The starting design is a 63-residue minibinder that lays two helices across a mostly helical face of a GatB/YqeY domain-containing protein from the Parcubacteria group.

Target: MNPLKEKINIDVKAALKSGDALARSVLGMLKAAIANKEIEKRKKEEGLNEAETQEVIRSEVKKRMDAVMAFRSAGDEVRAQSETGEAEILKKYLPPQASDEDIKTAVEKAVTQAGSRSKKDFGKIMGLAVKELAGRADGHRVKAVLESMLE

Starting binder: DDYDYDDAAFYREEIRELRKEIKKVRKAIRRGDPNPPVYAKAARFLLRKAKALREALQELIAE

Structure prediction before any mutation:
């Protein structure tokens, strides 16, 4: 069992014992999302690896941020704040977000590896930079930095 | 400590709580909310959560 999945299981039990209803609900839903992804990828027996588990967590964060926007545009600030709290709990299981300097460094490295600053190579350079950052940065942040460096 | 928290019981409880919340949102929409498409979109997020839990529960029981 990968260490991240193990930590999530431990924290679910802790939330149940402490009566932390929000953490219990969020982490329970995360366990369900992981299990569903394992079935989808036909990995029910072996389970997801750490990178795959992180990808599920990132997807769950994104869903909650989308819900925040929807509830706010409906004027439902209470539910928007609830979804925000859920997203914050999930983010704790992800690597620290890369700083702007870290993103710049990764993009510069990707440009060097690609040997090009050409717009024609945008996808290649973008893929290299995103891989280097290992999910620590939103694609929109990486894209913005890369666009500023290309012609 | 060594006593397991049954995942199936956990999923059932969470689904029950989500259904209560969905009922509240749907009732509010029926009462004449002037912006039903926005609230219907928001309610779909609650339904997606319940669906994900139900799917995991069904697979767990089927083993």
């Amino acid at each position: 069992m990968n260490p991240l999945k193990e930590k999530i299981n431990i924290d679910v039990k802790a939330a149940l014992k402490s009566g932390d209803a929000l953490a219990r609900s969020v982490l329970g839903m995360l366990k369900a999302a992981i299990a569903n992804k394992e079935i989808e990828k036909r990995k029910k027996e072996e389970g997801l690896n750490e990178a795959e588990t992180q990808e599920v967590i990132r997807s769950e964060v994104k869903k909650r941020m989308d819900a925040v926007m929807a509830f706010r545009s409906a004027g439902d600030e209470v539910r928007a704040q609830s979804e925000t709290g859920e997203a914050e709990i999930l983010k704790k299981y992800l690597p620290p977000q890369a700083s702007d300097e870290d993103i710049k460094t990764a993009v510069e490295k990707a440009v060097t590896q690609a040997g090009s600053r050409s717009k024609k190579d945008f996808g290649k350079i973008m893929g290299l930079a995103v891989k280097e950052l290992a999910g620590r940065a939103d694609g929109h942040r990486v894209k913005a930095v890369l666009e500023s460096m290309l012609e | 400590d060594d006593y397991d928290y049954d995942d199936a019981a956990f999923y059932r409880e969470e689904i029950r709580e989500l259904r209560k919340e969905i009922k509240k949102v749907r009732k509010a929409i029926r009462r004449g909310d002037p912006n039903p498409p926005v609230y219907a979109k928001a309610a779909r997020f609650l339904l997606r959560k319940a669906k994900a839990l139900r799917e995991a529960l069904q697979e767990l029981i089927a083993e």

The binder's first helix runs past target Leu16, Arg24 and Ser25 and pairs Glu21 with target Arg79. Its second helix covers target Met29, Ala67 and Phe71, with binder Lys49 forming salt bridges to target Glu83 and Glu86. All structures and binding effects here are predicted, not measured. Each trial modifies the working design, meaning the best one so far.

If you make V25F+F45Y+K49M+L53M, predicted binding drops sharply. No reliable pose emerges, so the new contacts are unknown. Methionine cannot keep the salt bridges of binder Lys49, a plausible cause, though the other swaps could contribute.

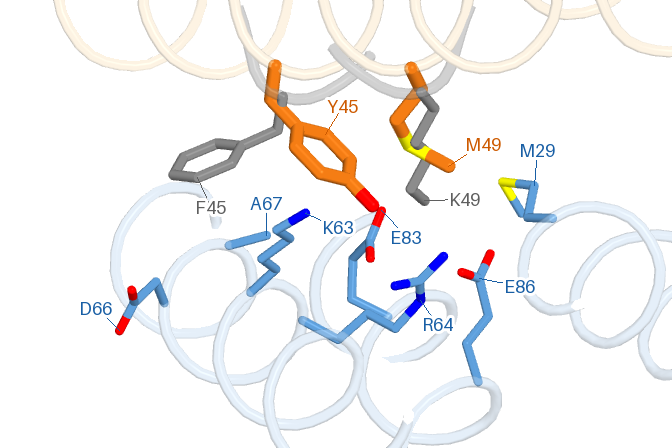
F45Y and K49M overlaid on the earlier pose near target Met29, Ala67, Glu83 and Glu86, with old side chains gray, new ones orange and target residues blue. Here and below, any dashes link polar atoms that lie close in one sampled model; the discussion ignores those that don't recur across predictions.

The D1A+K49E+E55D+E59S variant is predicted to bind far less tightly than the working design. Again the model cannot settle on a pose. Binder position 49 now brings a negative charge to a spot beside two target glutamates, which should repel it, while Ser59 cannot replace Glu59's salt bridge to target Lys44.

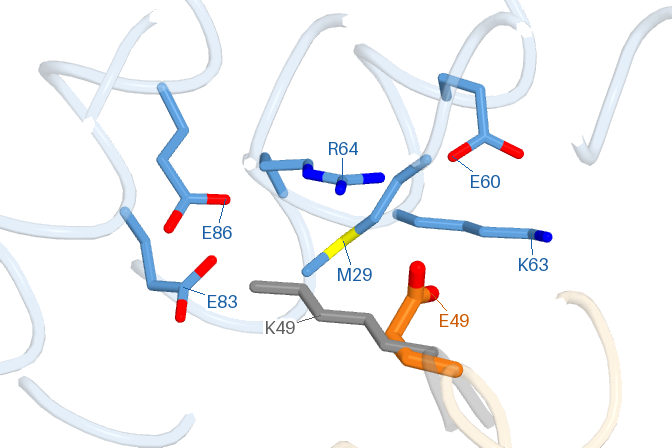
K49E with target Met29, Arg64, Glu83 and Glu86.

Status of D7N+A56F: predicted affinity greatly improved, making this the working design. The pose shifts. Binder Asp7 paired with target Lys31, whereas Asn7 rests against target Leu16 and hydrogen bonds to its backbone and to Arg24. Binder Ala56 sat by target Ala32 and Asn36, while Phe56 spreads over Val12, Leu16, Gly28 and Lys31. Glycine leaves room for a ring, so this looks like a nonpolar hollow being filled, but the swaps share the credit.

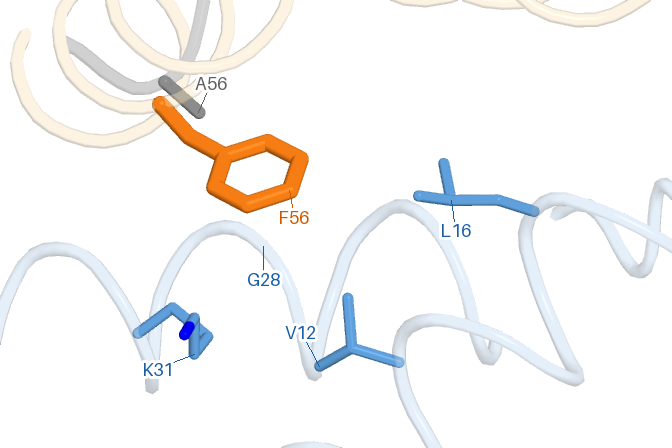
A56F with target Val12, Leu16, Gly28 and Lys31, the old binder overlaid on the new pose.

Make A52R+L53D and expected binding falls steeply. Both original binder residues lean on target Met29, and the variant has no dependable pose. Putting charges against that greasy side chain probably costs them water without supplying good partners.

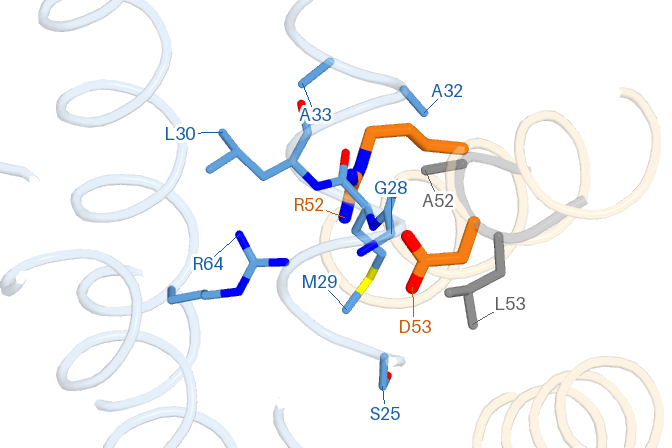
A52R and L53D overlaid on the earlier pose around target Ser25, Met29 and Ala32.

The F10I+A52M variant is predicted to bind much more weakly. Binder Met52 extends from target Met29 to Ala32 and Ala33, but Ile10 keeps only Arg24 from the target patch that Phe10 covered, losing Ala21 and Ser25. Binder Asn7 also loses its hydrogen bonds. Extra packing on one helix apparently fails to cover losses on the other.

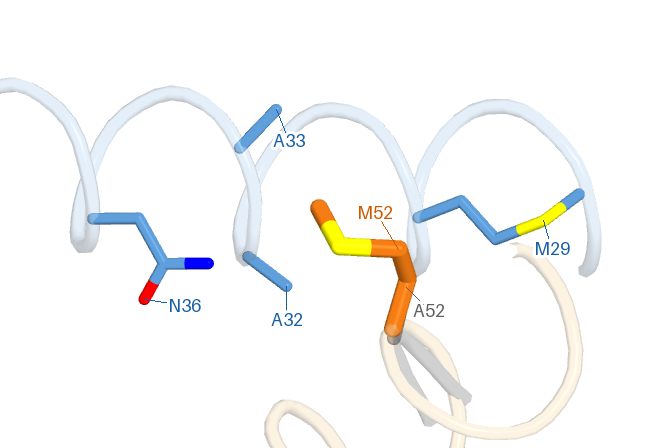
A52M with target Met29, Ala32 and Ala33.

Status of A52N: predicted affinity retained, and the working design stays. Binder Asn52 keeps the contact with target Met29, reaches Ala32 and hydrogen bonds to Asn36. A modest polar side chain fits here, though its new bond may only repay the cost of shedding water.

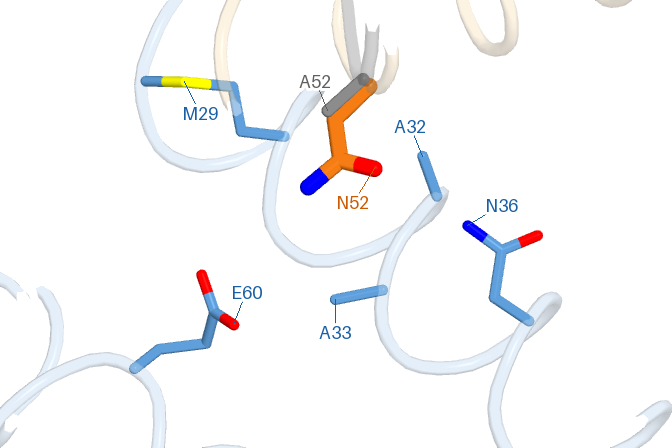
A52N with target Met29, Ala32 and Asn36.

With N7S+V38I+F45H+L53F, modelled binding goes down a long way. Binder Ser7 loses Asn7's hold on target Leu16 and Arg24. On the second helix, Ile38 still meets target Ala70, His45 adds a hydrogen bond to target Glu83, and Phe53 adds contact with target Arg24. The shorter side chain at position 7 is a reasonable suspect, although it is not tested separately.

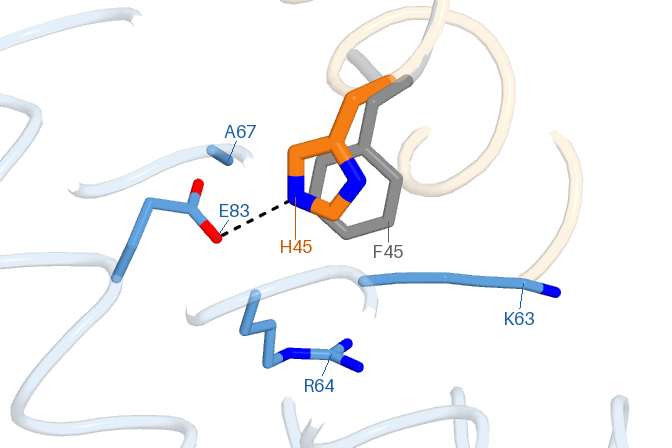
F45H with target Lys63, Arg64, Ala67 and Glu83.

Taken alone, K49I is expected to bind far less tightly. No trustworthy pose remains. Isoleucine could in principle pack against target Met29, as binder Lys49 does, but it offers Glu83 and Glu86 no charge. This single swap shows that the lysine matters in the model, most likely through its salt bridges.

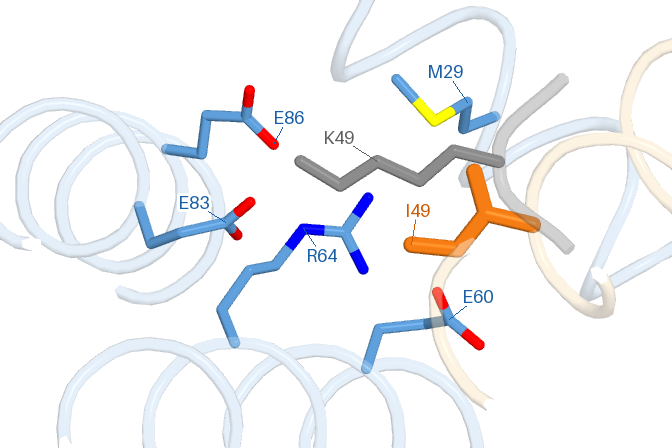
K49I with target Met29, Glu83 and Glu86.

Status of A28K: computed affinity essentially unchanged, so it is not kept. Binder Ala28 has no lasting target contact, and Lys28 only grazes target Asp76. Opposite charges that meet so loosely in water probably contribute little.

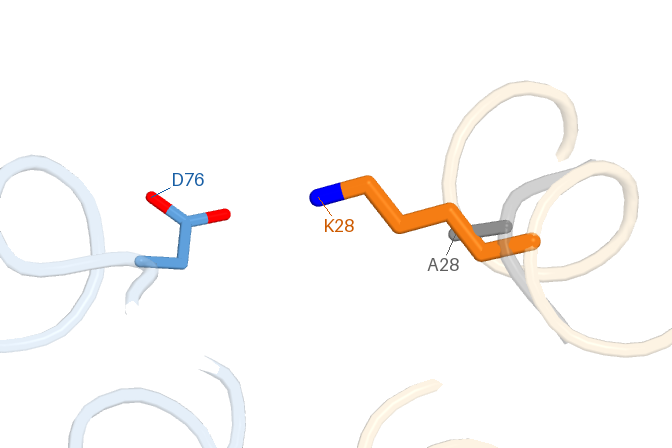
A28K with target Asp76.

If you make E14K+Y39L+A42I+F56A, predicted binding stays put, as does the working design. Binder Lys14 gives up the hydrogen bond to target Ser25, Leu39 leaves target Phe71 and Ala74, and Ala56 keeps only target Gly28 from the ring's patch. Meanwhile binder Ile42 adds target Ala70 to its Phe71 contact. Gains and losses may be cancelling, and Phe56 is evidently dispensable in this combination.

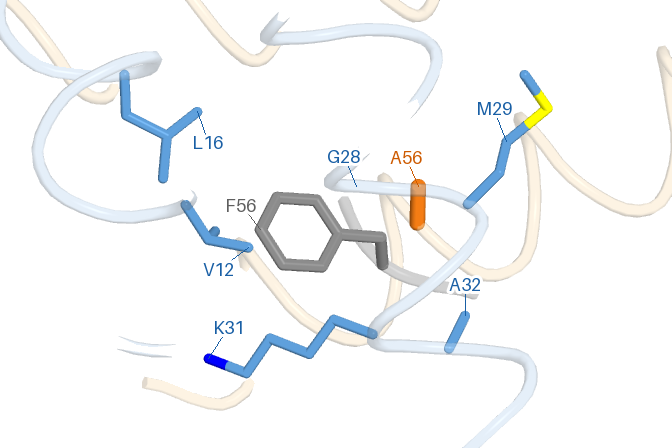
F56A with target Val12, Leu16, Gly28 and Lys31.

On its own, A42I is predicted to bind more tightly, and it joins the working design. Where binder Ala42 touched only target Phe71, the larger branched side chain covers Ala70 too, and binder Val38 and Lys41 gain contacts nearby. Better filling of this nonpolar patch is the likely reason. It also suggests that the other swaps in the previous trial together cost something.

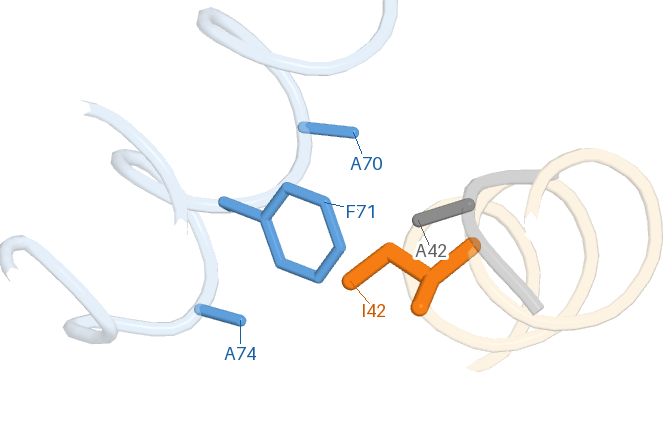
A42I with target Ala70, Phe71 and Ala74.

Status of Y11W+F45K+K49F+L53M: predicted affinity greatly diminished. There is no credible pose to inspect. Binder Lys49 is removed again, and the new Lys45 puts a positive charge where a ring lay against target Lys63 and Arg64. Either could hurt, and the effects of Trp11 and Met53 cannot be separated out.

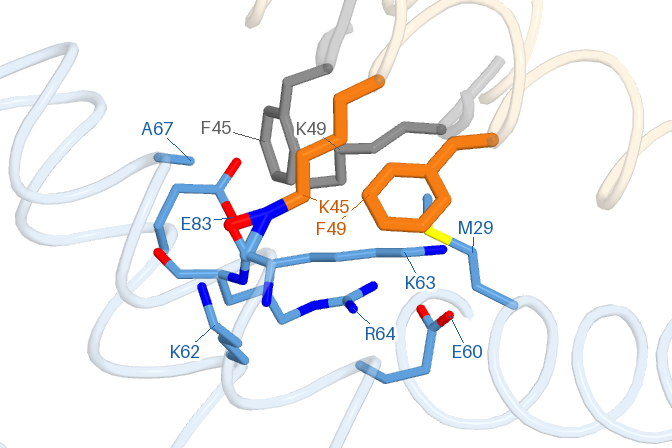
K49F and F45K with target Met29, Lys63, Arg64 and Glu83.

Make I42V+L46F+L53Q+F56Y and computed binding declines heavily. Binder Val42 loses target Ala70, while Phe46 makes fuller contact with target Phe71. Binder Gln53 stays on target Met29 and hydrogen bonds to Ser25, but Tyr56 loses target Val12 and Leu16, perhaps because its hydroxyl suits that nonpolar spot poorly. The added contacts do not seem to replace the lost packing.

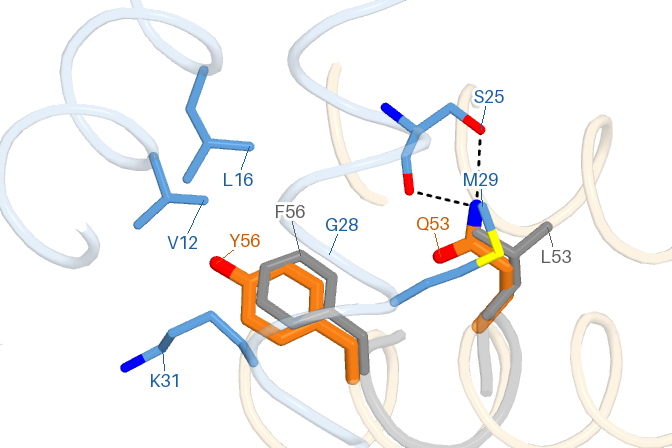
F56Y and L53Q with target Val12, Leu16, Ser25 and Met29.

The F10A+Y39V+L46V+K49N variant is expected to bind far more weakly. The model cannot place it with confidence. Three binder side chains shrink, including the ring over target Ala21, Arg24 and Ser25, and neutral Asn49 cannot form salt bridges. Losing the lysine might be enough by itself.

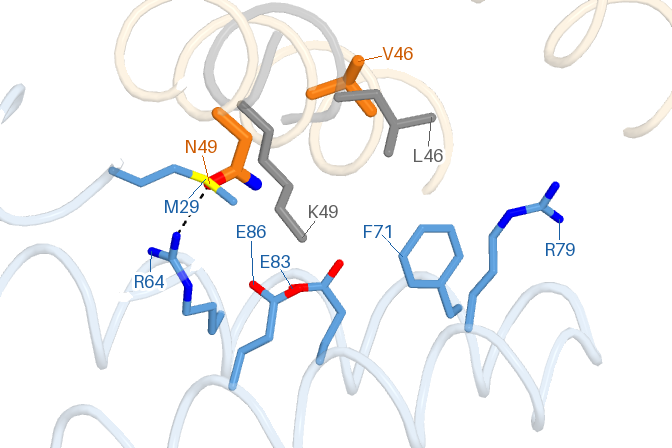
K49N and L46V with target Met29, Phe71, Glu83 and Glu86.

Status of Y3E: predicted affinity about level, so the working design is unchanged. Binder Tyr3 has no stable contact, and Glu3 just brushes target Leu16 and Lys17. The charge suits the lysine, but no salt bridge forms.

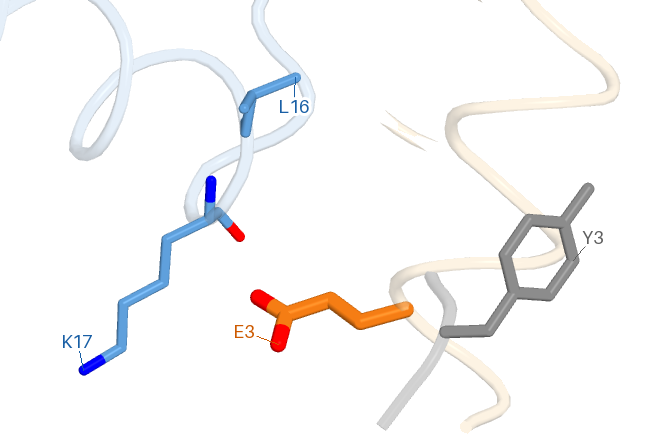
Y3E with target Leu16 and Lys17, the old binder overlaid on the new pose.

If you make Y3E+D6R+F45H+K51N, predicted binding goes up, and all four swaps are carried forward. Binder Glu3 now lies against target Lys17. Binder His45 gives up Phe45's contacts with target Lys63 and Phe71, but stays on Arg64 and Ala67 and hydrogen bonds to Glu83. Binder Arg6 only skims target Arg24, and Asn51 makes no steady contact. A polar ring plausibly suits these charged surroundings, though F45H also appeared in a much poorer combination and is never tested alone.

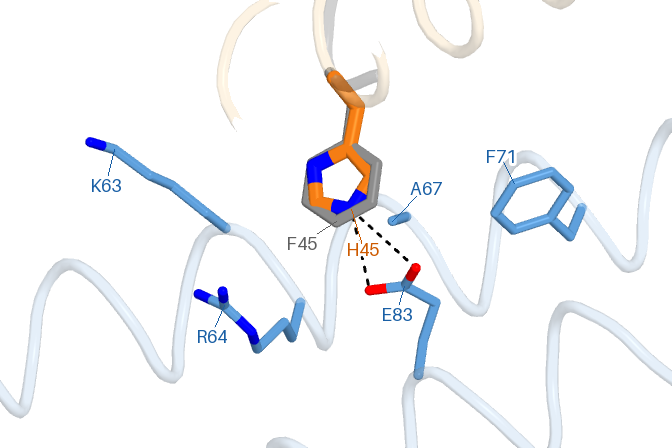
F45H with target Arg64, Ala67, Phe71 and Glu83.

The E3M+Y11F+K27R+P34G variant is expected to bind about as tightly as the working design, and it is not adopted. Binder Met3 still meets target Lys17, and positions 27 and 34 stay off the interface. Binder Phe11 keeps its packing on target Leu16 and Arg24 without the tyrosine's hydrogen bond to the Arg24 backbone, suggesting that the ring matters more than the hydroxyl.

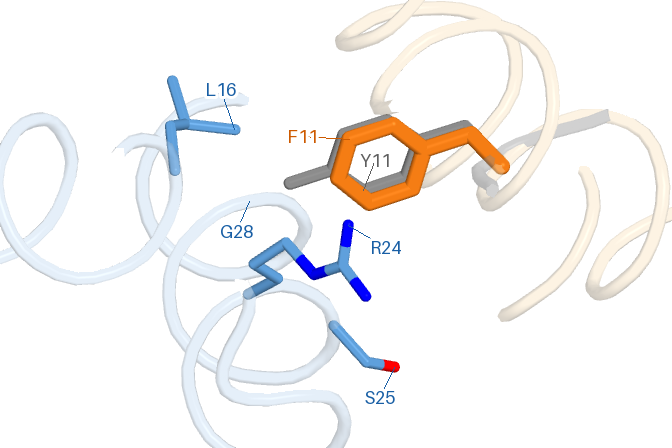
Y11F with target Leu16 and Arg24.

Status of F10L+Y11M+E21Q+F56R: modelled affinity severely reduced. Binder Leu10 and Met11 cover less of the target than the rings did, Asn7 loses its hydrogen bonds, and Gln21 trades the salt bridge with target Arg79 for a hydrogen bond. Binder Arg56 leaves target Val12 and Leu16 and brings a positive charge near Lys31. Any of these could contribute.

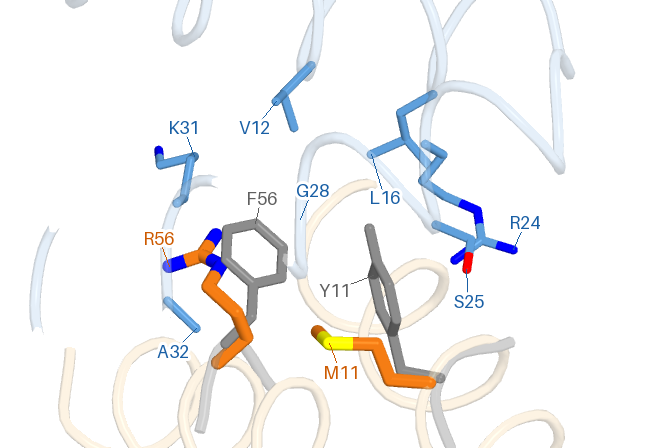
F56R and Y11M with target Val12, Leu16, Arg24 and Lys31.

With N7K+L53M, expected binding goes down markedly. Binder Met53 meets target Ser25 and Met29 just as leucine did. Binder Lys7 still touches target Leu16 but loses both of Asn7's hydrogen bonds, and binder Glu14 lets go of target Ser25. The contacts point toward position 7, where lysine cannot accept a hydrogen bond from target Arg24, without clearing Met53.

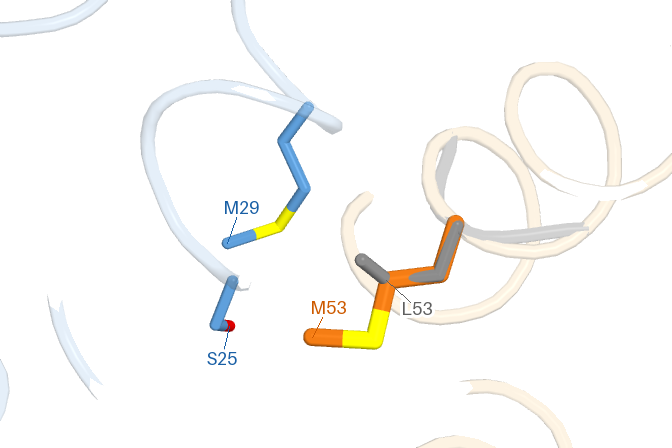
L53M with target Ser25 and Met29.

The best design overall carries Y3E+D6R+D7N+A42I+F45H+K51N+A56F. It has a confidently modelled interface and is predicted to bind far better than the start.

Final binder: DDEDYRNAAFYREEIRELRKEIKKVRKAIRRGDPNPPVYAKIARHLLRKANALREFLQELIAE

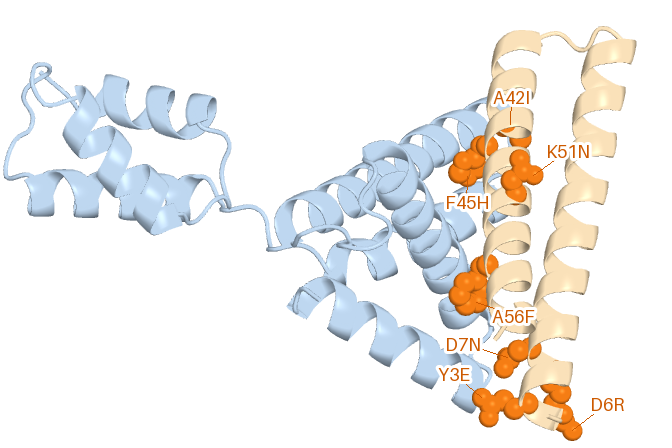
The final complex, with the target pale blue, the binder pale orange and side chains that differ from the start as orange spheres.

For this target, the predictions favor lysine at binder position 49, lying over target Met29 and pairing with Glu83 and Glu86. Every variant that replaces it loses a dependable pose. They also favor isoleucine at binder position 42 against target Ala70 and Phe71, the one gain traced to a single swap.

The other preferences come from combined swaps and are less certain. On the binder's first helix, they are asparagine at 7 for hydrogen bonds to target Leu16 and Arg24, aromatic rings at 10 and 11 around target Arg24, and glutamate at 21 opposite target Arg79. On the second helix, they are histidine at 45 beside target Glu83, leucine at 53 on target Met29, and phenylalanine at 56 over target Val12, Leu16 and Gly28. Binder positions 3 and 28 tolerate change, and 52 accepts alanine or asparagine.

The predictions argue against putting charges on the Met29 patch from binder positions 52 and 53, placing a positive residue at 56 next to target Lys31, and giving up nonpolar packing for extra hydrogen bonds elsewhere.